# Designing a minibinder for a Meloidogyne enterolobii GST C-terminal domain

The target is a GST C-terminal domain-containing protein from Meloidogyne enterolobii.

Target sequence: MEQLRKDVFLPAIERYFPLYEKRLEESNSGFILPSGLSFVDFSVAHFTGMMIEMEKDIMAKYPKLVDFSNRFYSLPQLKEYLSKKKC

Starting minibinder sequence: MSEELRKLFPKTLKAINNGDRPEAIRLFREFARRLKKEVPYDKELELLYAFLASVLDFEDEENF

Co-folded model of the target and the binder:
């Protein structure tokens, strides 16, 4: 795991997380797409939510993704779903 | 087994980076299938799977 983390995982984070933040900035919707909440937000928020829990030092470098994840998981329509999905 | 599954992450990511979407999707689906069947509770593997899902959805604007 440590070799995979250093050689593959961390470089991929450094490639994609700036792109995620740039898209959030450009969409001007608070979500990935300019039209608002869509299914791509679910996969991105799921991953960034796990990163906030498991990799907080990394996420300190990406405050827009932290804000997005907090925004996504604060949506009222998700509240009951999140209370059932404890991993 | 989990070592073989863990190797699917760099293979899938390489296919994505090469623009080989059919191969990337094939490898991602195999990763998902094996994760659910063999090691459904491994948090580190779930993190890798969630990353791949986010990248594929982010790059696949045509699905929505």
């Amino acid at each position: 795991m440590e070799q995979l983390r250093k050689d593959v995982f961390l470089p991929a984070i450094e490639r994609y997380f700036p792109l995620y933040e740039k898209r959030l900035e450009e969409s001007n919707s608070g979500f990935i797409l300019p039209s608002g909440l869509s299914f791509v937000d679910f996969s991105v928020a799921h991953f960034t939510g796990m990163m906030i829990e498991m990799e907080k030092d990394i996420m300190a470098k990406y405050p827009k993704l932290v804000d997005f994840s907090n925004r996504f998981y604060s949506l009222p329509q998700l509240k009951e779903y999140l209370s059932k999905k404890k991993c | 087994m989990s070592e073989e599954l863990r190797k699917l992450f760099p293979k899938t990511l390489k296919a994505i980076n090469n623009g080989d979407r059919p191969e990337a999707i094939r490898l991602f689906r195999e990763f998902a299938r094996r994760l659910k069947k063999e090691v459904p509770y491994d948090k580190e593997l779930e993190l890798l799977y969630a990353f791949l899902a986010s990248v594929l959805d982010f790059e696949d604007e045509e699905n929505f």

All structures and binding effects here are computed, and only experiments could confirm them.

## Along the binder's third helix

Is P10M + S54Y a stronger or weaker binder than the starting design, our running best? Much weaker, by prediction. The binder's Pro10, in helix 1, rests against target Leu4 and Val8, while its Ser54, in helix 3, hydrogen-bonds to target Tyr20. The variant has no reliable pose. Tyrosine may be too bulky for the serine's place, but either change could be responsible.

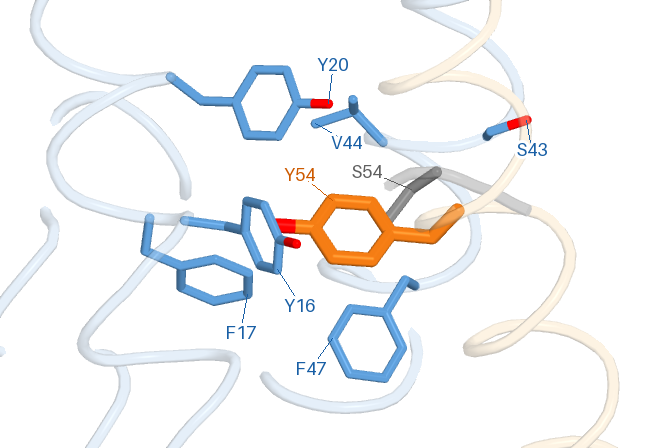
S54Y near target Tyr20, Val44 and Phe47, with the old side chain gray, the new one orange and target residues blue. Here and below, any dashes link polar atoms that lie close in one sampled model; only those that persist from model to model count as bonds in the text.

What's the verdict on K43R + E59D? Neutral, with predicted binding about unchanged. Binder Lys43 only grazes the target, whereas arginine forms a salt bridge with target Glu53 and lies against Met54. Shortening binder Glu59 to aspartate removes its hydrogen bond to target Tyr16. The effects may cancel, or both may be small.

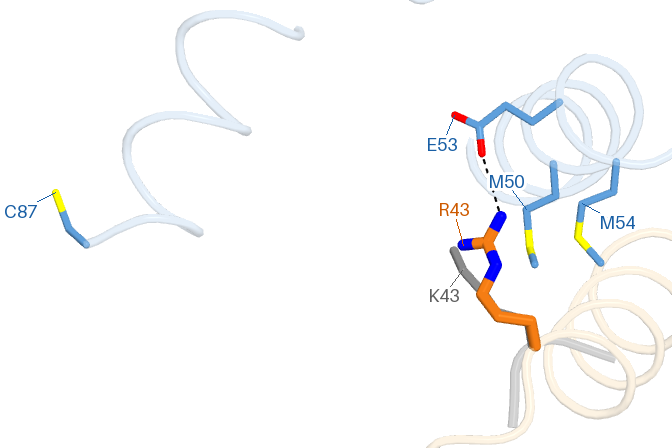
K43R beside target Met50, Glu53 and Met54.

With a budget only for variants that improve binding, does F51L + N63Q qualify? It doesn't; predicted binding is flat. Binder Phe51 sits among target Phe9, Ala12, Ile13, Tyr16 and Phe47. Leucine keeps these neighbors except Tyr16, suggesting that this greasy patch does not require an aromatic ring. Binder position 63 makes no lasting contact either way.

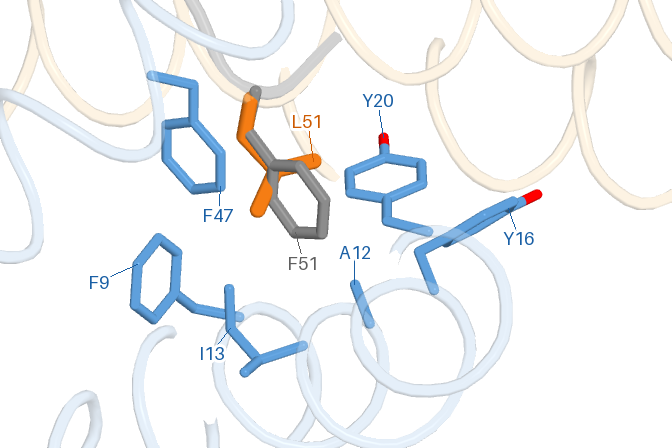
F51L among target Phe9, Ala12, Ile13, Tyr16 and Phe47.

Does L13N + D57S bind more strongly or more weakly than the running best? Far more weakly, the prediction says. At binder position 57, serine keeps aspartate's hydrogen bond to target Ser43 but loses the packing against Phe39. In helix 1, binder Leu13 only brushes the target, while asparagine bonds to the backbone of target Asp7. Binder Pro10 also leaves target Leu4 and Val8, so a shifted helix may contribute to the loss.

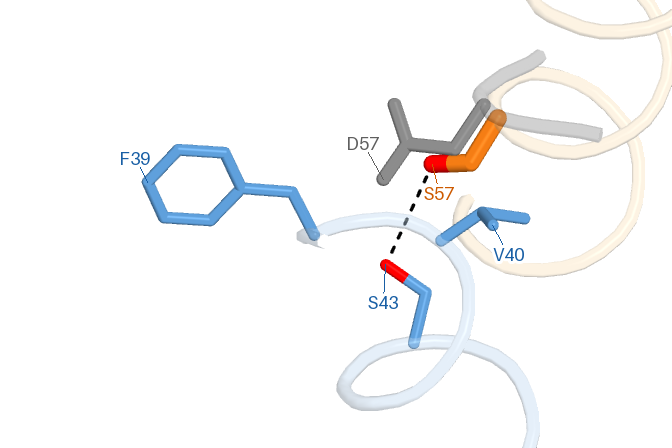
D57S beside target Phe39, Val40 and Ser43.

## The hydrophobic face around target Phe9 and Phe47

How does F9Q + E59M fare? Very unfavorably, with much weaker predicted binding and no dependable pose. The binder's Phe9 nestles against target Leu4, Val8 and Phe9, a nonpolar surface that should suit glutamine poorly. Methionine cannot reproduce binder Glu59's bond to target Tyr16, but aspartate lost that bond without evident cost, making F9Q the likelier cause.

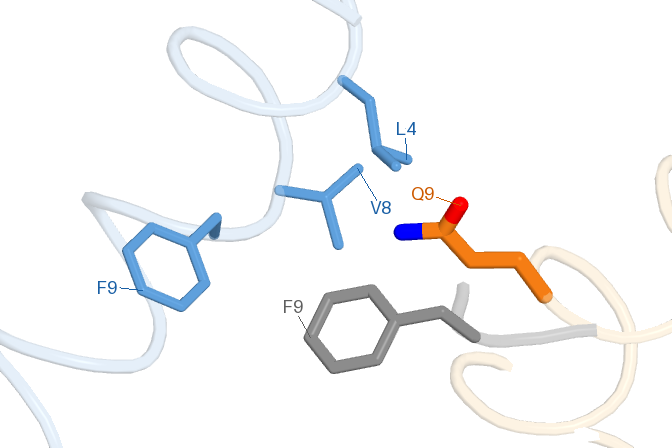
F9Q, laid onto the earlier design's pose, near target Leu4, Val8 and Phe9.

If only improvements make the budget, does E44I + F64Q qualify? It does; predicted binding goes up, and this candidate becomes the running best. Binder position 44 lies against target Met1 before and after, and isoleucine is plausibly a better partner for methionine than a charged glutamate. Position 64, in the binder's tail, has no stable contact in either form. Both changes carry forward, with their separate contributions unknown.

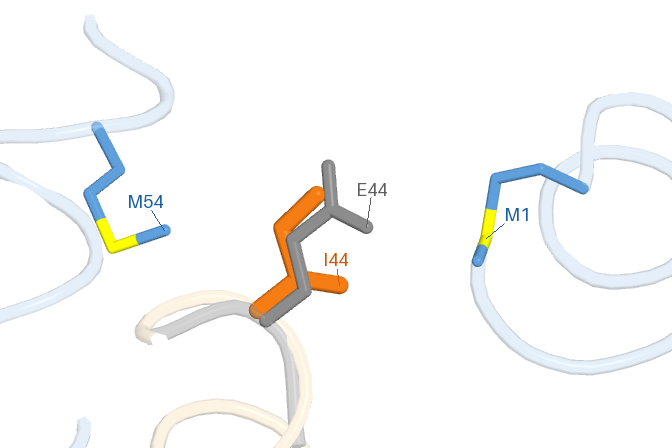
E44I near target Met1 and Met54.

Is E46F + L47W stronger or weaker than the new running best? It is predicted to be far weaker. Binder Leu47 fits against target Phe47, Met50, Met51 and Met54. Tryptophan reaches target Phe9 and Glu55 but loses Met54, while the binder's new Phe46 turns a glancing contact into packing on target His46 and Met50. Binder Lys43 and Phe51 lose contacts too, so the added bulk may disturb the helix's seating.

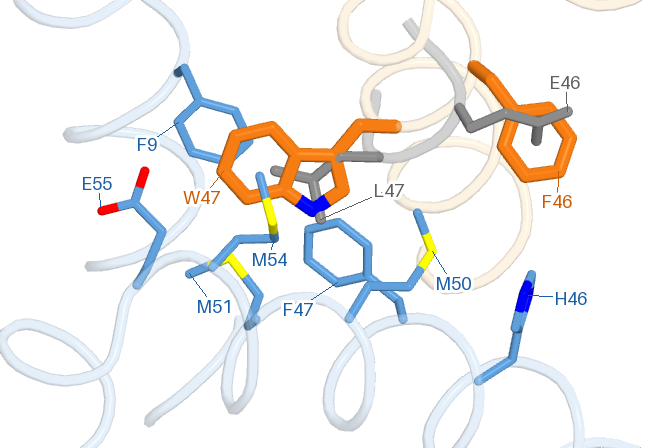
L47W and E46F near target Phe9, His46, Phe47, Met50, Met51 and Met54.

What's the verdict on F9E + L48A? Strongly unfavorable: predicted binding drops sharply, and no convincing pose emerges. Binder Phe9 and Leu48 both press on the target's Phe9. Putting a charge at one position and trimming the other probably strips that ring of its hydrophobic cover from both binder helices.

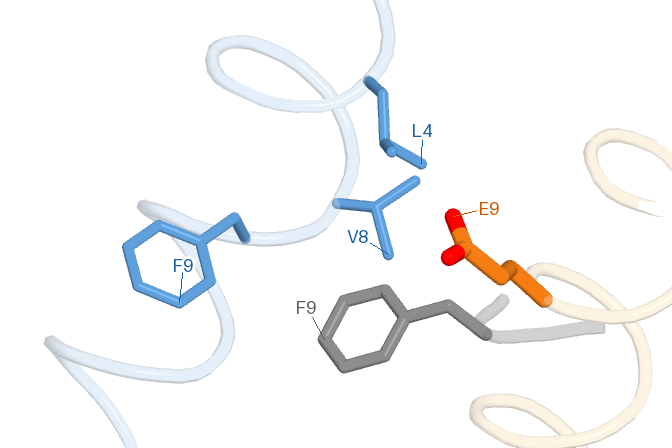
F9E, laid onto the earlier design's pose, beside target Leu4, Val8 and Phe9.

Does I44V + F51G earn a place among the improvements? It doesn't; predicted binding falls steeply and the pose is uncertain. Valine only shortens the binder side chain facing target Met1. Glycine removes the whole side chain that filled the patch around target Ile13 and Phe47, and it also tends to destabilize helices. F51G is therefore the stronger suspect, though it is not tested alone.

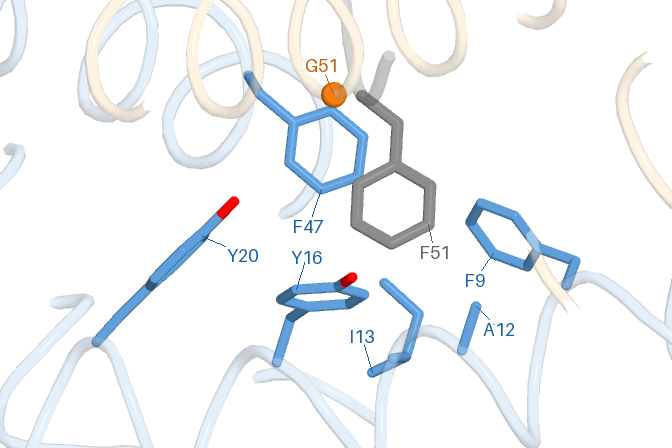
F51G, laid onto the earlier design's pose, among target Phe9, Ala12, Ile13, Tyr16 and Phe47.

## Polar contacts and their neighbors

Is N17T + E62K stronger or weaker than the running best? Neither; it is predicted to be about on par. Binder Asn17 hydrogen-bonds to target Arg15 and Tyr16, and threonine keeps the Tyr16 bond while resting against Arg15. Reversing the charge of binder Glu62 removes its salt bridge with target Arg23. That bridge may be worth little, as is common for charge pairs exposed to water.

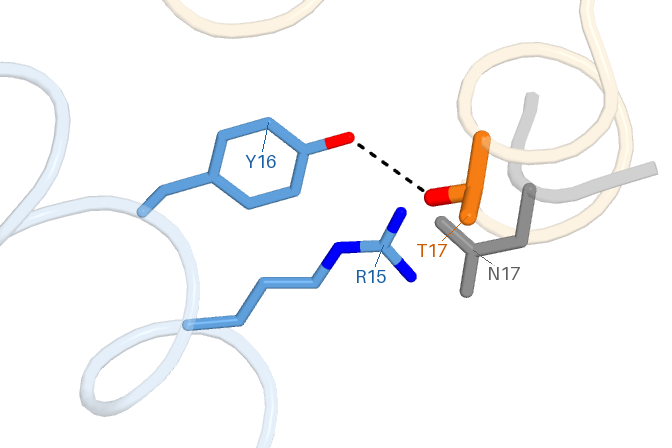
N17T beside target Arg15 and Tyr16.

Where does I16V + E59K land? It is neutral, with no real change in predicted binding. Binder position 16 just skims target Tyr16 as either isoleucine or valine. Lysine at binder position 59 gives up the hydrogen bond to that tyrosine and brings a positive charge near target Arg15. The tolerance for both suggests that position 59 contributes little.

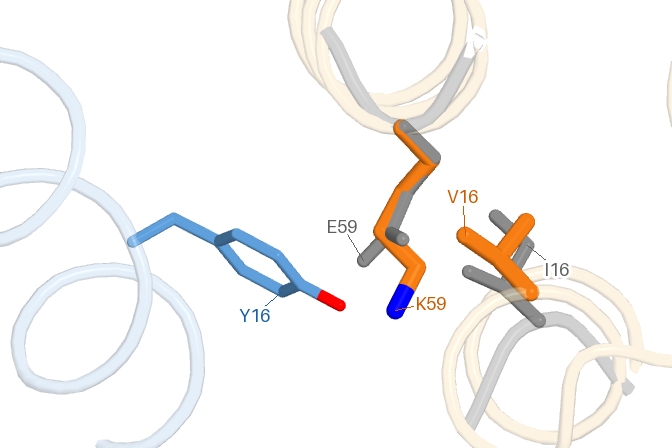
E59K and I16V near target Tyr16.

On a budget reserved for gains, does K43I + E61Y qualify? No; predicted binding goes far down, without a trustworthy pose. In the running best, binder Lys43 forms a salt bridge with target Glu53 and touches Met54, while binder Glu61 lies against target Leu33 and Val40. Isoleucine cannot form the bridge, and tyrosine may crowd the other site. This pair cannot tell us which matters more.

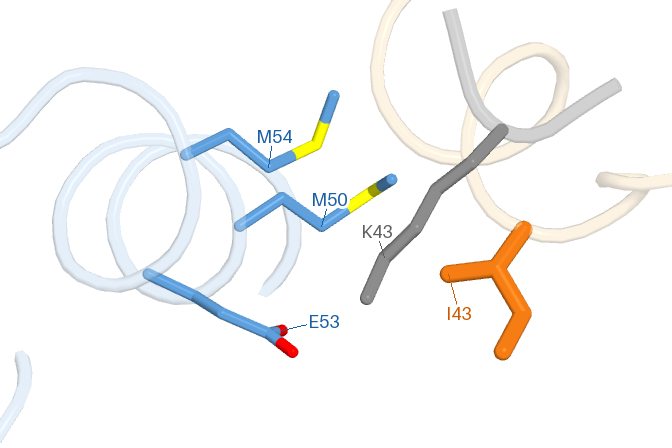
K43I, laid onto the earlier design's pose, near target Met50, Glu53 and Met54.

Does S54L + E61S come out stronger or weaker than the running best? Much weaker in the prediction, with no settled pose. Binder Ser54 hydrogen-bonds to target Tyr20 and tucks against Ser43 and Val44. Leucine adds bulk and lacks the hydroxyl, while serine shortens the binder side chain facing target Leu33 and Val40. Together with the S54Y candidate, this hints that position 54 needs to stay small, although both had a second change.

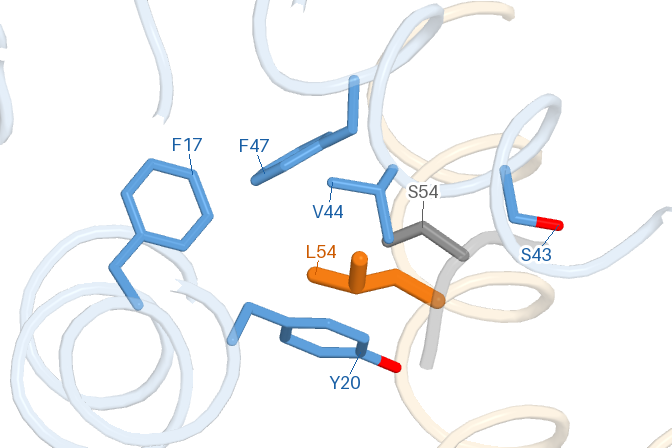
S54L near target Tyr20, Ser43, Val44 and Phe47.

## Packing around target Phe9, Tyr20 and Val40

What's the verdict on L48F + F58I? Unfavorable, with weaker predicted binding. Binder Phe58 lies across target Leu19, Tyr20 and Arg23, and isoleucine trades Leu19 for Val44. At binder position 48, phenylalanine extends leucine's contact with target Phe9 to Leu4 and Val8, but binder Arg6, Phe9 and Pro10 each lose packing. The larger ring may be displacing helix 1, or the ring at 58 may be missed.

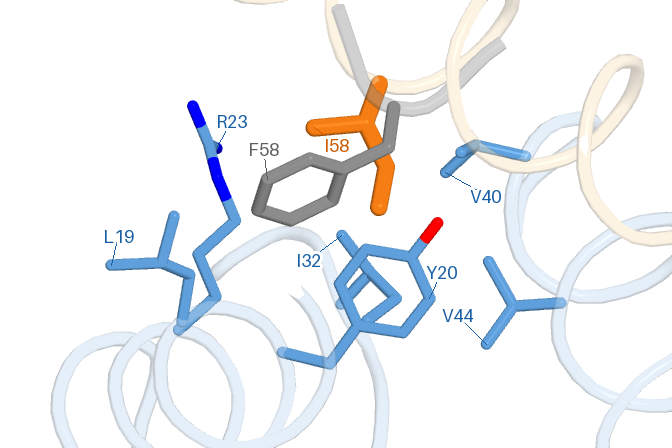
F58I among target Leu19, Tyr20, Arg23 and Val44.

If we keep only improvements, does L48I + E59K qualify? It doesn't; computed binding stays level. Isoleucine at binder position 48 loses steady contact with target Phe9, but binder Leu47 picks up that ring and may compensate. The binder's Lys59 again swaps the bond to target Tyr16 for a place near the like-charged Arg15, with no evident penalty.

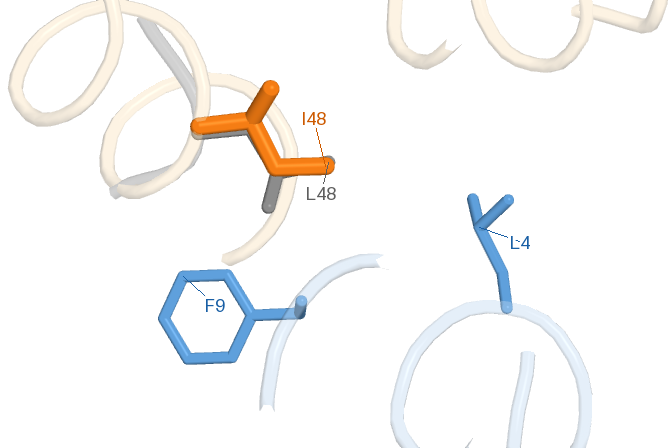
L48I near target Leu4 and Phe9.

Is F9L + A53G a stronger or weaker binder than the running best? Far weaker, as modelled. Leucine at binder position 9 touches target Leu4 and Val8 but misses target Phe9, which the original ring reached. Binder position 53 only grazes target Ser43 before and after, though glycine could loosen helix 3. As with the glutamine and glutamate candidates, losing the ring-to-ring contact is a plausible but unisolated cause.

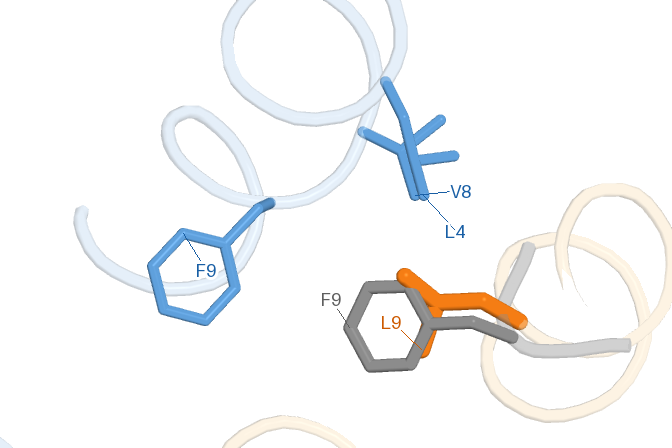
F9L beside target Leu4, Val8 and Phe9.

How does K43D + D57Y turn out? Very unfavorably: predicted binding is much weaker, and the pose is unreliable. Aspartate at binder position 43 replaces an attraction to target Glu53 with a likely repulsion. Binder Asp57 fits against target Val40 and hydrogen-bonds to Ser43, an arrangement that a long tyrosine is unlikely to preserve. Either change could do the damage.

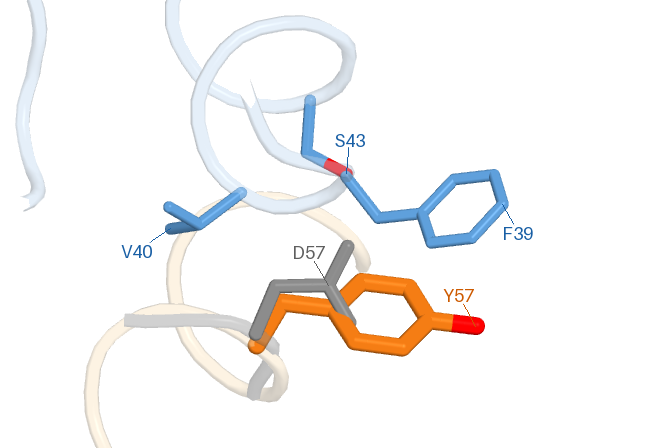
D57Y near target Phe39, Val40 and Ser43.

Does L48V + V55A qualify for a budget limited to improvements? No; predicted binding goes down. Valine at binder position 48 loses target Phe9, but so did the tolerated isoleucine. Alanine at binder position 55 keeps both the packing on target Tyr16 and the backbone hydrogen bond to Tyr20. The contacts don't readily explain the drop, though two smaller side chains may leave a looser fit.

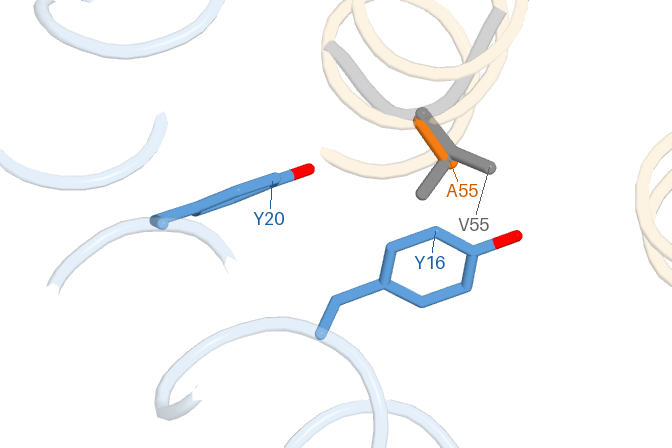
V55A beside target Tyr16 and Tyr20.

Is N18E + E61A stronger or weaker than the running best? Stronger, by prediction, and both changes are kept. Binder position 18 has no persistent target contact either way. Alanine at binder position 61 keeps target Val40 and lets go of Leu33, while binder Asp60 gains packing on target Phe39 and binder Glu59 loses its bond to Tyr16. A small, helix-friendly residue may suit this nonpolar spot better than glutamate, but N18E could also contribute.

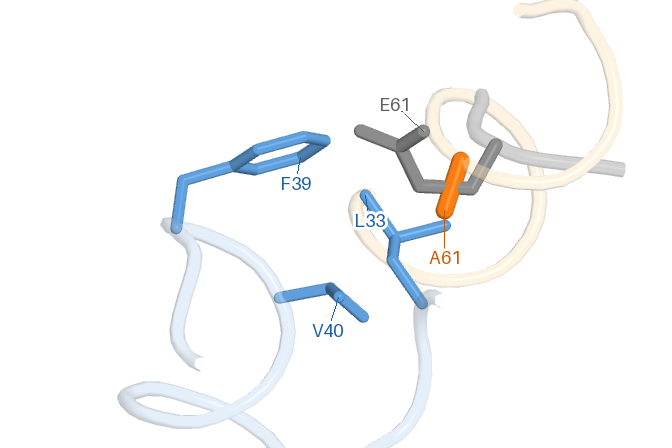
E61A near target Leu33, Phe39 and Val40.

## What this target wants from a binder

The best design overall carries N18E + E44I + E61A + F64Q. It is predicted to bind better than the starting design, and its modelled interface is confident.

Final minibinder sequence: MSEELRKLFPKTLKAINEGDRPEAIRLFREFARRLKKEVPYDKILELLYAFLASVLDFEDAENQ

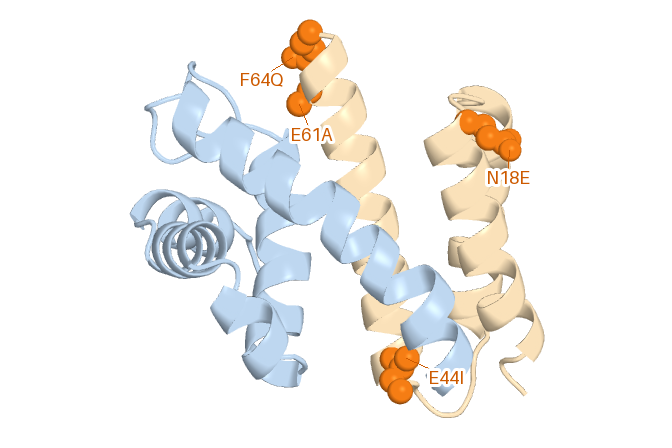
The final complex, with the target pale blue, the binder pale orange and side chains that differ from the start as orange spheres.

The predictions favor a hydrophobic strip along binder helix 3, supported by helix 1. Because changes came in pairs, the preferences at individual positions are inferences. Binder Phe9 appears to need its ring against target Val8 and Phe9. Binder Leu47 suits the target's Phe47 and nearby methionines, position 48 accepts leucine or isoleucine, and position 51 accepts phenylalanine or leucine. Binder Val55 and Phe58 are best retained against the target surface running from Tyr16 to Arg23.

Among polar residues, the predictions favor keeping a small Ser54 on the binder to bond with target Tyr20, Asp57 to bond with target Ser43, and lysine or arginine at position 43 near target Glu53. Binder positions 59 and 62 tolerate even a charge reversal. Both predicted gains include replacing a binder glutamate that faces nonpolar target residues, with isoleucine at 44 beside Met1 and alanine at 61 beside Val40.

The predictions argue against polar or smaller residues at binder position 9, glycine within helix 3, and extra bulk at positions 47, 54 and 57. This target seems to favor side chains that fit the existing space over larger ones that reach more neighbors.